# Reading a two-strand binder on a galectin-4-like protein

The target is a galectin-4-like protein from the frog Dendropsophus ebraccatus, possibly only one domain of it. Every structure and every verdict on binding here is computed, not measured.

Target sequence: MMAKNHKSDQQEKTSPEAAMTLYASKGPYEAIFAANFGVYQSVTIIGHIPEDSNGLTVNLIKSKTCEIYHHLRIRLDENRTVRNSYLNGSWGIENWDTPVTGFERGKDFMMEIKNEGAGVSVYGNGIFSFSFNHRKPFNEIDTVQLSGDCKFYSLQF

Starting binder sequence: EVILKIPAEYFDKNEPEIVKAKDKDGNILEIDIIIDDDGEVSYDTEPKKGDKLSATVTKSGDTVSVTIKKIQ

Predicted starting complex, target first:
């Protein structure tokens, strides 16, 4: 999806408006989007973390194969982020040593997952939280899947 | 087209669950989805002239799928 209506030099100055914003009164959500997850595009998730939450998970997936290109897990009970992949029928090497930043029990959150080209950067309420490199070319990512001990309000992509 | 999937267990039977979609051009779609006591899904998105988005709702096993398409 191009940010076309922005002729000329708009791509570098501001993020384009999301191609689709989805709201549902119940979660978790899974969305298969029409365009690839391109460089400098973001998936944005808005929700609420209860006081007793153990965390949440976001998967970036290729829907045809169910391969998980990015398995992004926030463990509030352990103060740890876990990043992995499920490619070619197996889990990869798990990254698990990054503390949680930008996500707090009892608060609303806006989670942004931005494709930087070499990997994704994740922000919580505008605060950088963690990153995870692409282990396979990102052009086949077409699905975002949400789960965990939180309430999801909306999904933008 | 965009496909939103929601677990069927999250629906309260016979109560409308609202799904809304907005695209980058400001086109808006709102769908009221009901699962009845027999597990059958129903929804009322009557296409009107000038609508730019349409939806089809299906239920397969434990999953409700909302397929949203741009009307040409």
């Amino acid at each position: 999806m191009m940010a076309k209506n922005h002729k000329s030099d708009q791509q570098e100055k501001t993020s384009p408006e999301a191609a689709m914003t989805l709201y549902a009164s119940k979660g978790p959500y899974e969305a298969i989007f029409a365009a690839n997850f391109g460089v400098y595009q973001s998936v944005t998730i808005i929700g609420h973390i209860p006081e007793d939450s153990n965390g949440l998970t976001v998967n970036l997936i290729k829907s045809k194969t169910c391969e998980i290109y990015h398995h992004l897990r926030i463990r509030l009970d352990e103060n740890r982020t876990v990043r992995n992949s499920y490619l070619n029928g197996s889990w990869g090497i798990e990254n698990w040593d990054t503390p949680v930043t930008g996500f707090e029990r009892g608060k609303d959150f806006m989670m942004e997952i931005k494709n930087e080209g070499a990997g994704v950067s994740v922000y919580g309420n505008g605060i950088f939280s963690f990153s995870f490199n692409h282990r396979k070319p990102f052009n086949e990512i077409d699905t975002v899947q949400l789960s965990g001990d939180c309430k999801f309000y909306s999904l933008q992509f | 087209e965009v496909i939103l999937k929601i677990p069927a267990e999250y629906f309260d039977k016979n109560e409308p669950e609202i799904v809304k979609a907005k695209d980058k051009d400001g086109n808006i779609l709102e769908i009221d989805i009901i699962i009845d006591d027999d597990g059958e899904v129903s929804y009322d998105t009557e296409p009107k002239k000038g609508d730019k988005l349409s939806a089809t709702v299906t239920k397969s096993g434990d999953t409700v799928s909302v397929t949203i398409k741009k009307i040409q």

How does this 72-residue binder sit? Its first two strands lie against the target. Strand 1 pairs by backbone with target Glu30 and Ile32, while Val2 and Leu4 rest on target Met20, Leu22 and Phe157. Strand 2 pairs with target Thr21, Tyr23 and Ser25. In the loop between them, Tyr10 covers target Lys26 and Asp12 forms a salt bridge with it. Each round swaps residues in the parent sequence, the best design so far. Try to guess each answer before reading on.

## Lys5His/Lys20Val

In what direction, if any, would Lys5His/Lys20Val move binding to the target?

Prediction: sharply downward, so the parent sequence stays. Lys5 on strand 1 pairs with and lies along target Glu30; Lys20 on strand 2 does the same with target Tyr23. The variant has no trustworthy pose, so its own contacts cannot be read. One inference is that losing lysine's full positive charge beside acidic Glu30 hurts.

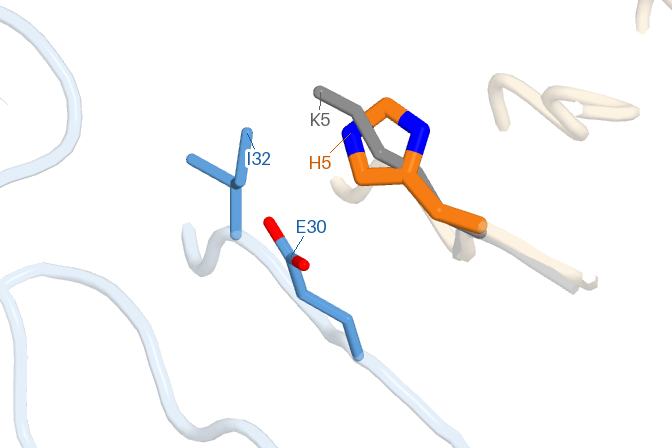
Lys5His laid onto the earlier design's pose, with the old side chain gray, the new one orange, and target Glu30 and Ile32 blue. These views use one predicted model apiece and draw its polar contacts as dashes; some don't hold up in repeat predictions, and the text doesn't count them.

## Glu1Lys/Ala21Ser

Is this binder improved by Glu1Lys/Ala21Ser?

Prediction: it appears not; binding worsens greatly, and the parent sequence is kept. Glu1 lies loosely near target Ile32, Phe33 and Ala34, and Ala21 on strand 2 grazes target Met20, Thr21 and Leu22. The model settles on no reliable placement for the variant, and such light contacts do not explain so large a drop.

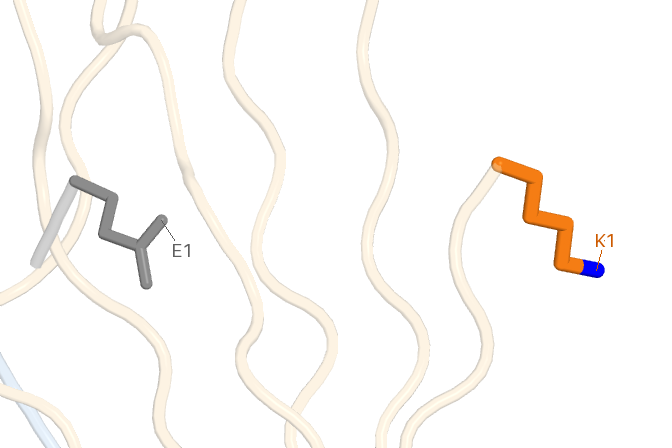
Glu1Lys laid onto the earlier design's pose; no target residue is close enough to be drawn.

## Ile3Val/Leu4Lys/Tyr10Leu/Ile18Arg

How does the Ile3Val/Leu4Lys/Tyr10Leu/Ile18Arg variant compare with the parent sequence in its affinity for the target?

Prediction: it falls far short, and the parent sequence carries on. Ile3 pairs with target Ile32, Leu4 sits on target Leu22, Tyr10 covers target Lys26, and Ile18 pairs with target Ser25. With the swaps, the pose is too uncertain to interpret. Placing charged lysine against greasy Leu22 is a likely problem, though four swaps share the blame.

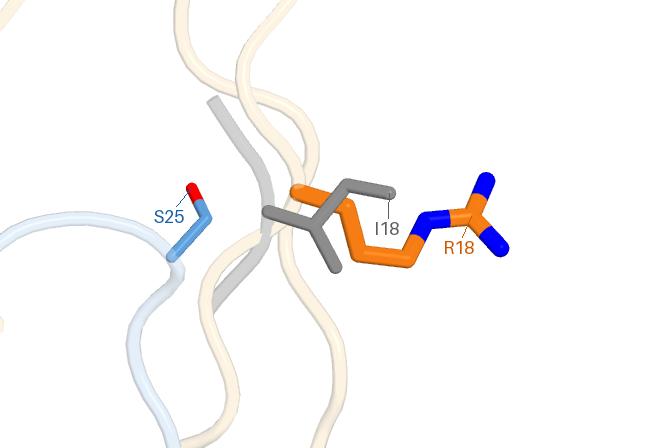
Ile18Arg laid onto the earlier design's pose, with target Ser25.

## Ile18Val/Lys22Glu

Characterise the binding outcome of Ile18Val/Lys22Glu.

Prediction: much improved binding, and both swaps enter the parent sequence. On strand 2, Val18 gives up the backbone bonds to target Ser25 and only grazes target Tyr23. Glu22 keeps the backbone pairing with target Thr21 and adds a hydrogen bond to target Tyr23. Elsewhere, Glu1 now pairs with target Ala34, and Val2 moves from Phe157 to Leu22 and Phe33. The new polar contact to Tyr23 may help, but the two swaps are not separated.

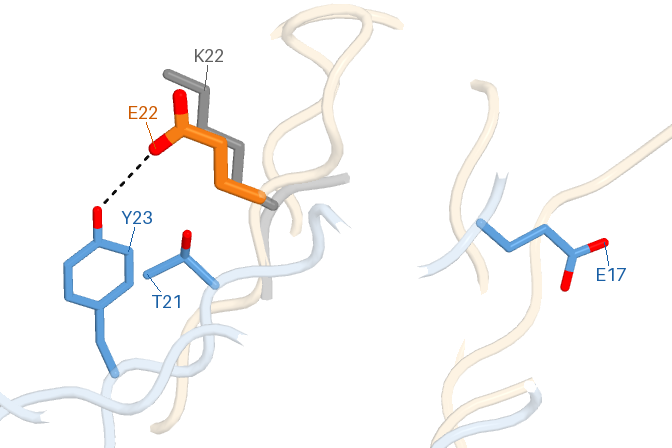
Lys22Glu, with target Glu17, Thr21 and Tyr23.

## Leu4Met/Ile6Phe/Glu9Asp/Val19Ile

In what direction, if any, would Leu4Met/Ile6Phe/Glu9Asp/Val19Ile move binding?

Prediction: strongly upward, and all four swaps join the parent sequence. Met4 holds the same contacts as Leu4, with target Leu22 and Tyr29. Where Ile6 only skims the surface, Phe6 rests on target Tyr29, and Ile19 settles against target Ala24 more firmly than Val19 did. Residue 9 has no steady contact either way. Tyr10 gains a backbone hydrogen bond to target Lys26, although Asp12 loses its salt bridge there. Larger nonpolar side chains at 6 and 19 plausibly contribute; the round cannot say which matters most.

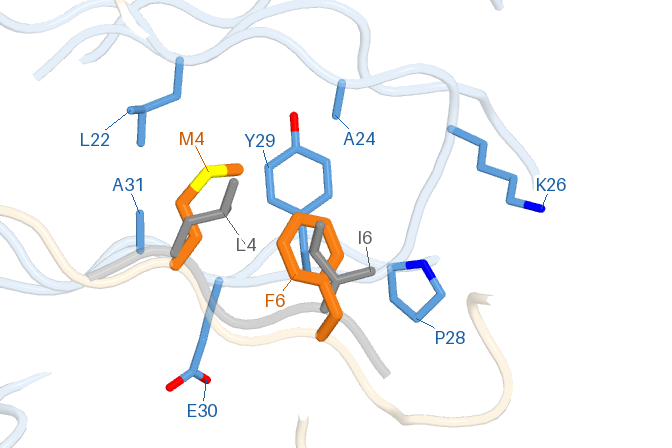
Leu4Met and Ile6Phe, with target Leu22, Ala24, Lys26, Pro28, Tyr29, Glu30 and Ala31.

## Glu17Met/Ile19Thr/Ala21Asp/Lys24Glu

Is this binder improved by Glu17Met/Ile19Thr/Ala21Asp/Lys24Glu?

Prediction: it appears not; binding becomes far worse, and the parent sequence stands. Glu17 hydrogen-bonds to target Ser25 and forms a salt bridge with target Lys26, Ile19 covers target Ala24, Ala21 lies near Met20, and Lys24 pairs with target Ala19. The variant yields no dependable pose. Methionine cannot keep the salt bridge, which is one probable cost among four swaps.

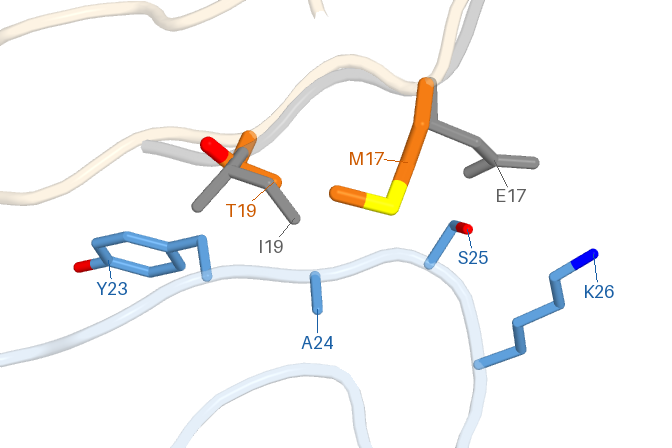
Glu17Met and Ile19Thr laid onto the earlier design's pose, with target Tyr23, Ala24, Ser25 and Lys26.

## Val2Glu/Ile3Phe/Tyr10Ile/Leu53Arg

How does the Val2Glu/Ile3Phe/Tyr10Ile/Leu53Arg variant compare with the parent sequence?

Prediction: it falls well short, and the parent sequence is unchanged. Val2 nestles among target Met20, Leu22 and Phe33, Ile3 pairs with Ile32, Tyr10 holds Lys26 and Gly27, and Leu53 on strand 5 only brushes Met20. The model cannot place the variant with confidence. A charged glutamate among those nonpolar residues is a likely contributor.

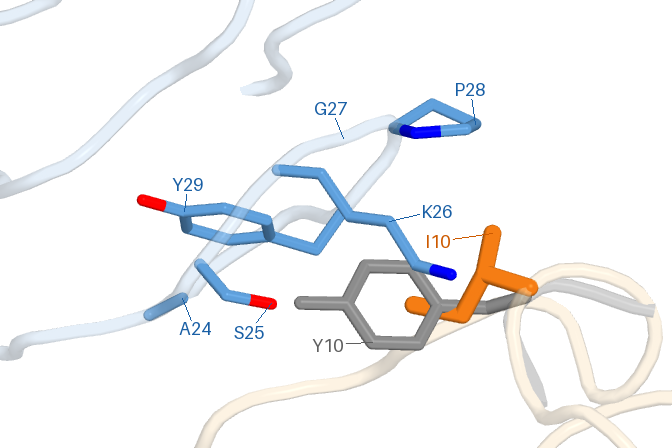
Tyr10Ile laid onto the earlier design's pose, with target Ala24, Ser25, Lys26, Gly27, Pro28 and Tyr29.

## Met4Leu/Lys5Ile

Characterise the binding outcome of Met4Leu/Lys5Ile.

Prediction: severely impaired binding, so neither swap is kept. Here the pose can be read. Leu4 still covers target Leu22 but trades Tyr29 for Ala31. Ile5 keeps the pairing with Glu30 and adds contact with Ile32. Val2, however, leaves Leu22 and Phe33 for Phe157. Contacts are exchanged rather than simply lost, and they do not account for the size of the fall.

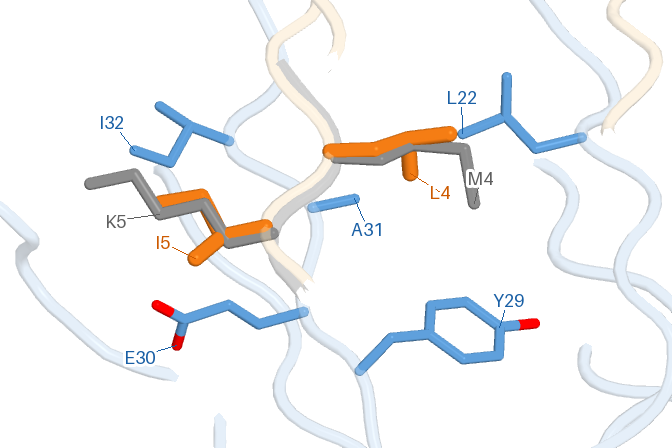
Met4Leu and Lys5Ile, with target Leu22, Tyr29, Glu30, Ala31 and Ile32.

## Glu1Phe/Tyr10Ala/Lys20Met/Ile68Leu

In what direction, if any, would Glu1Phe/Tyr10Ala/Lys20Met/Ile68Leu move binding?

Prediction: steeply downward; the parent sequence remains. Phe1 loses the backbone pairing with target Ala34, and Ala10 loses both its hydrogen bond to Lys26 and its cover over Lys26 and Gly27. Met20 keeps Lys20's contacts with Tyr23, while residue 68 on strand 6 matters little to the contacts. Val2 slides to Phe157. Alanine is probably too small to replace tyrosine's aromatic ring.

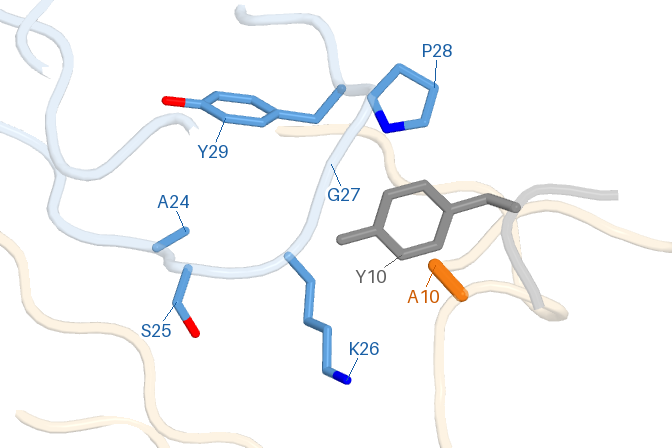
Tyr10Ala, with target Ala24, Ser25, Lys26, Gly27, Pro28 and Tyr29.

## Glu1Asn/Pro7Ser/Asp12Glu/Lys20Glu

Is this binder improved by Glu1Asn/Pro7Ser/Asp12Glu/Lys20Glu?

Prediction: it appears not; binding is far worse, and the parent sequence holds. Asn1 loses the pairing with target Ala34, Ser7 loses Pro7's contact with target Pro28, and Glu12 drifts away from Lys26. Glu20 retains both contacts with Tyr23. Ile19 also comes off Ala24. Serine, smaller and more polar than proline, may suit Pro28 less well.

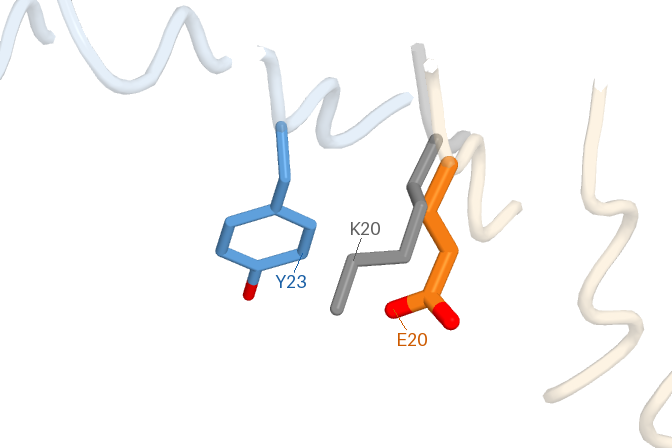
Lys20Glu, with target Tyr23.

## Glu1Val/Phe6Tyr

How does the Glu1Val/Phe6Tyr variant compare with the parent sequence?

Prediction: it falls far short, and the parent sequence goes forward. Tyr6 still rests on target Tyr29, but Val1 loses the pairing with Ala34. The whole pose shifts: Val2 leaves Leu22 and Phe33 for Phe157, and Pro7 leaves Pro28. The contacts show what is lost, not which swap causes it.

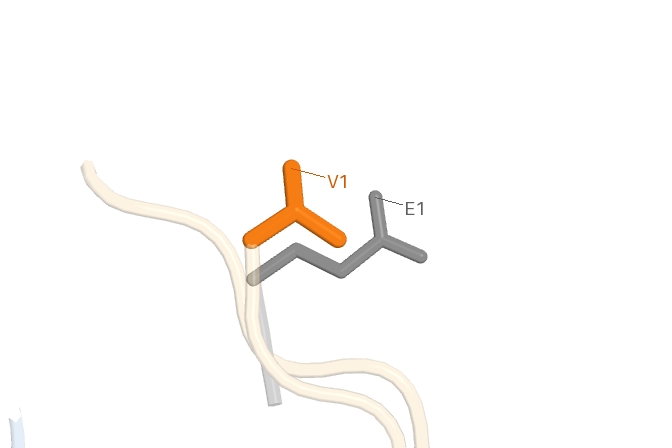
Glu1Val; no target residue is close enough to be drawn.

## Phe6Asn/Leu53Val

Characterise the binding outcome of Phe6Asn/Leu53Val.

Prediction: badly impaired binding, and the parent sequence is retained. Phe6 rests on target Tyr29, whereas Leu53 merely skims Met20. No believable pose emerges for the variant. Asparagine is polar and has no aromatic ring to set against Tyr29, a reasonable suspect for the loss.

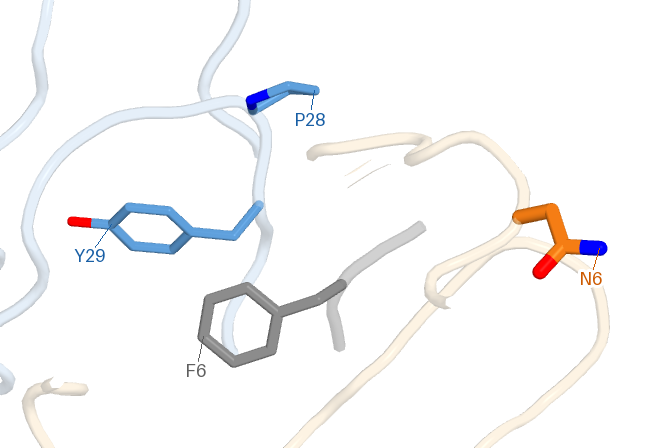
Phe6Asn laid onto the earlier design's pose, with target Pro28 and Tyr29.

## Lys5Arg/Ala21Asp

In what direction, if any, would Lys5Arg/Ala21Asp move binding?

Prediction: far downward, leaving the parent sequence in place. Arg5 loses the backbone pairing with target Glu30 and lies on Ile32 instead. Asp21 touches only Met20, and Val2 comes off Phe33. Since arginine keeps the positive charge, charge alone seems not to be enough at position 5.

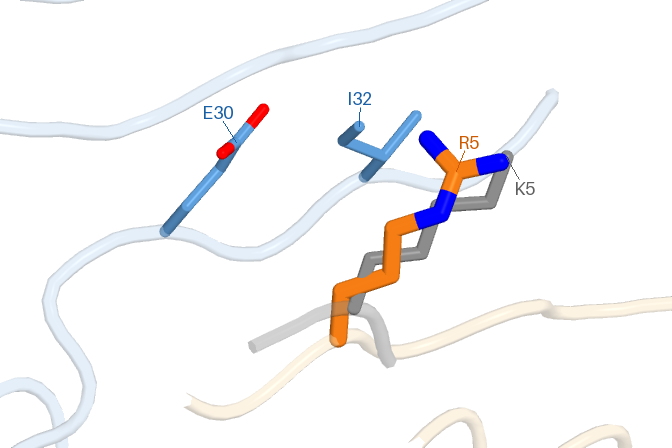
Lys5Arg, with target Glu30 and Ile32.

## Glu1His/Met4Gly/Tyr10Trp/Glu17Asp

Is this binder improved by Glu1His/Met4Gly/Tyr10Trp/Glu17Asp?

Prediction: it appears not; binding worsens by a large margin, and the parent sequence stays. His1 keeps the pairing with target Ala34, and Trp10 keeps all of Tyr10's contacts. Gly4 loses its firm hold on Leu22 and Tyr29, and Asp17 keeps the salt bridge with Lys26 but not the bond to Ser25. Glycine has no side chain to fill the space methionine leaves, a likely part of the cost.

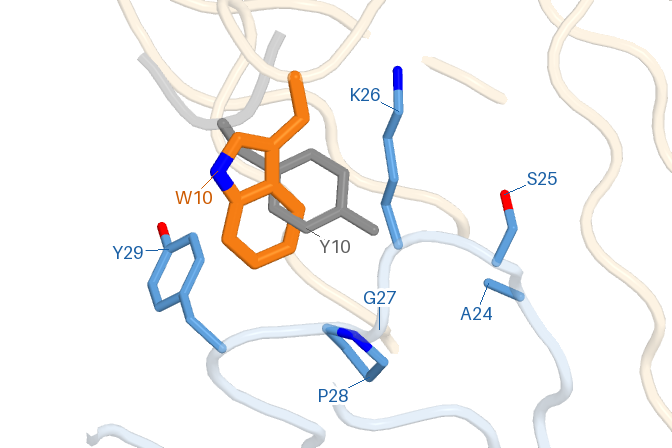
Tyr10Trp, with target Ala24, Ser25, Lys26, Gly27, Pro28 and Tyr29.

## Val2Ile/Glu22Val

How does the Val2Ile/Glu22Val variant compare with the parent sequence?

Prediction: it falls plainly short, though not drastically, and the parent sequence is kept. Ile2 holds target Met20 and Phe33 but exchanges Leu22 for Phe157. Val22 keeps the pairing with Thr21 and touches Tyr23, but nonpolar valine cannot replace glutamate's hydrogen bond there, which may matter. Glu1 also loses its pairing with Ala34.

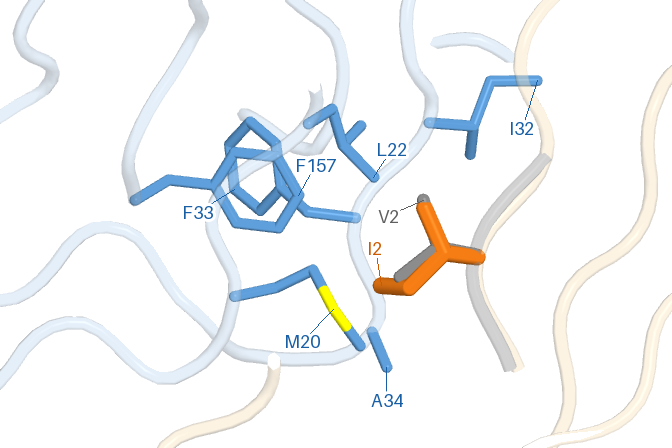
Val2Ile, with target Met20, Leu22, Ile32, Phe33, Ala34 and Phe157.

## Glu1Lys/Phe6Trp/Asp12Thr/Ala21Leu

Characterise the binding outcome of Glu1Lys/Phe6Trp/Asp12Thr/Ala21Leu.

Prediction: heavily impaired binding; the parent sequence survives. Trp6 adds contact with target Leu22 and a hydrogen bond to the backbone of Lys26, and Leu21 reaches Met20 and Leu22. Yet Lys1 loses the pairing with Ala34, Thr12 loses touch with Lys26, and Val2 gives up Met20, Leu22 and Phe33 for Phe157. New contacts evidently need not pay for displaced ones.

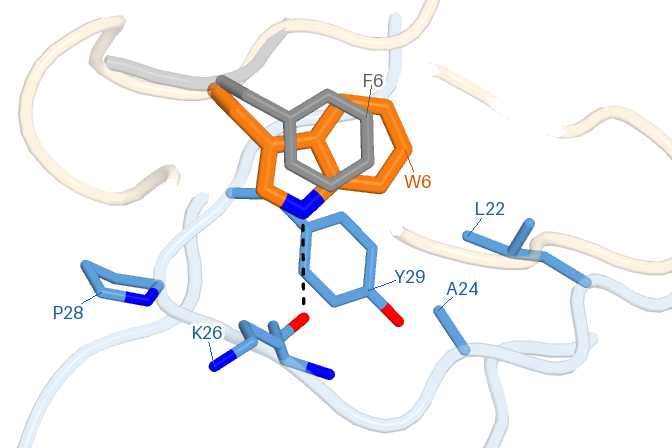
Phe6Trp, with target Leu22, Ala24, Lys26, Pro28 and Tyr29.

## Val2Trp/Met4Lys

In what direction, if any, would Val2Trp/Met4Lys move binding?

Prediction: a long way downward, so the parent sequence remains. Val2 sits among target Met20, Leu22 and Phe33, and Met4 covers Leu22 and Tyr29. The variant's placement is too doubtful to read. Lysine's charge is a poor match for this mostly nonpolar patch, and bulky tryptophan may not fit either.

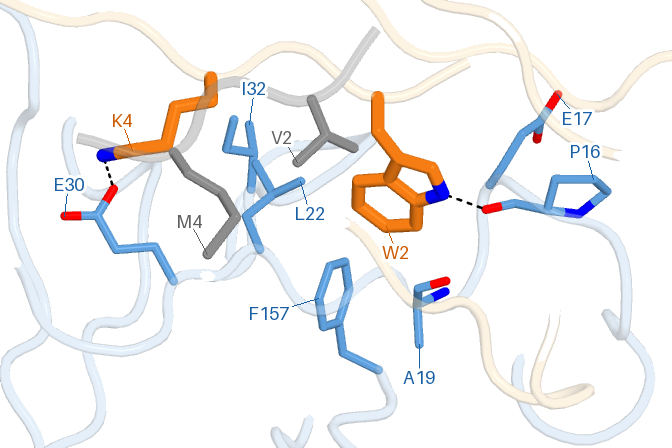
Val2Trp and Met4Lys, with target Pro16, Glu17, Ala19, Leu22, Glu30, Ile32 and Phe157.

## Val2Ile/Ile3Leu/Tyr10Arg/Asp12Glu

Is this binder improved by Val2Ile/Ile3Leu/Tyr10Arg/Asp12Glu?

Prediction: it appears not; binding is far worse, and the parent sequence stands. Ile2 again trades target Leu22 for Phe157, while Leu3 keeps its pairing with Ile32. Arg10 still lies on Lys26 but loses the hydrogen bond and Gly27; two positive charges side by side may repel. Glu1, Ile19 and Asp23 also lose contacts with Ala34, Ala24 and Met20.

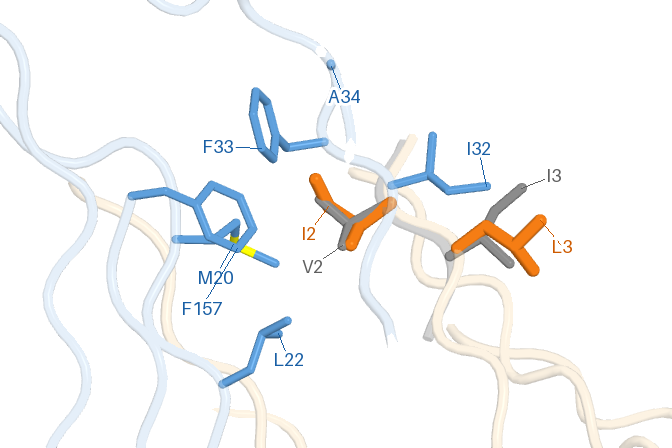
Val2Ile and Ile3Leu, with target Met20, Leu22, Ile32, Phe33, Ala34 and Phe157.

## The design that remains

The best design carries Leu4Met, Ile6Phe, Glu9Asp, Ile18Val, Val19Ile and Lys22Glu, and is predicted to bind far better than the start.

Final binder sequence: EVIMKFPADYFDKNEPEVIKAEDKDGNILEIDIIIDDDGEVSYDTEPKKGDKLSATVTKSGDTVSVTIKKIQ

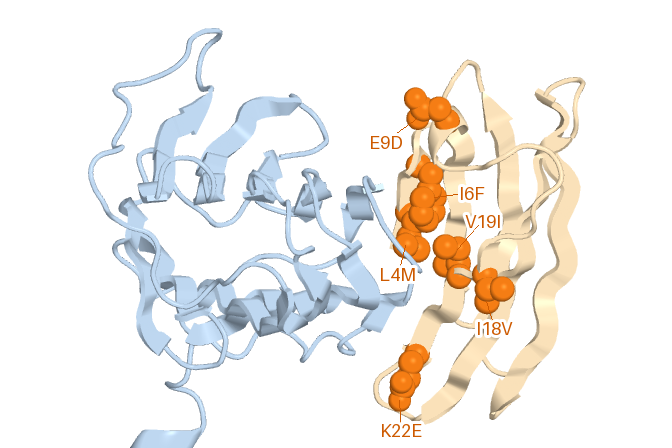
The whole final complex, target pale blue and binder pale orange, with the side chains that differ from the start as orange spheres.

## What this target wants from a binder

The predictions favor two binder strands paired with the target's backbone, one along Glu30 to Ala34 and the other along Thr21 and Tyr23. Every round joins several swaps, so these lessons describe positions, not proven causes.

On strand 1, positions 2 and 4 call for nonpolar side chains of modest size, with valine and methionine the best found, against Met20, Leu22, Tyr29 and Phe33. Charge at either position appears only in losing variants. Position 6 favors phenylalanine on Tyr29; tyrosine, tryptophan and asparagine all arrive in variants that lose. Lysine remains the best choice at 5, beside Glu30, and proline at 7, on Pro28.

In the loop, tyrosine at 10 serves Lys26 and Gly27 best so far. Tryptophan keeps its contacts, so its losing round leaves that swap unjudged. On strand 2, the predictions favor glutamate at 17 for Ser25 and Lys26, isoleucine at 19 for Ala24, lysine at 20 beside Tyr23, and glutamate at 22 for Tyr23. Small alanine at 21 outlasts serine, aspartate and leucine.

What should be avoided? Above all, swaps that disturb Glu1's pairing with Ala34 or draw Val2 away from Leu22 and Phe33: those losses recur in the poorer variants, even when new contacts form elsewhere.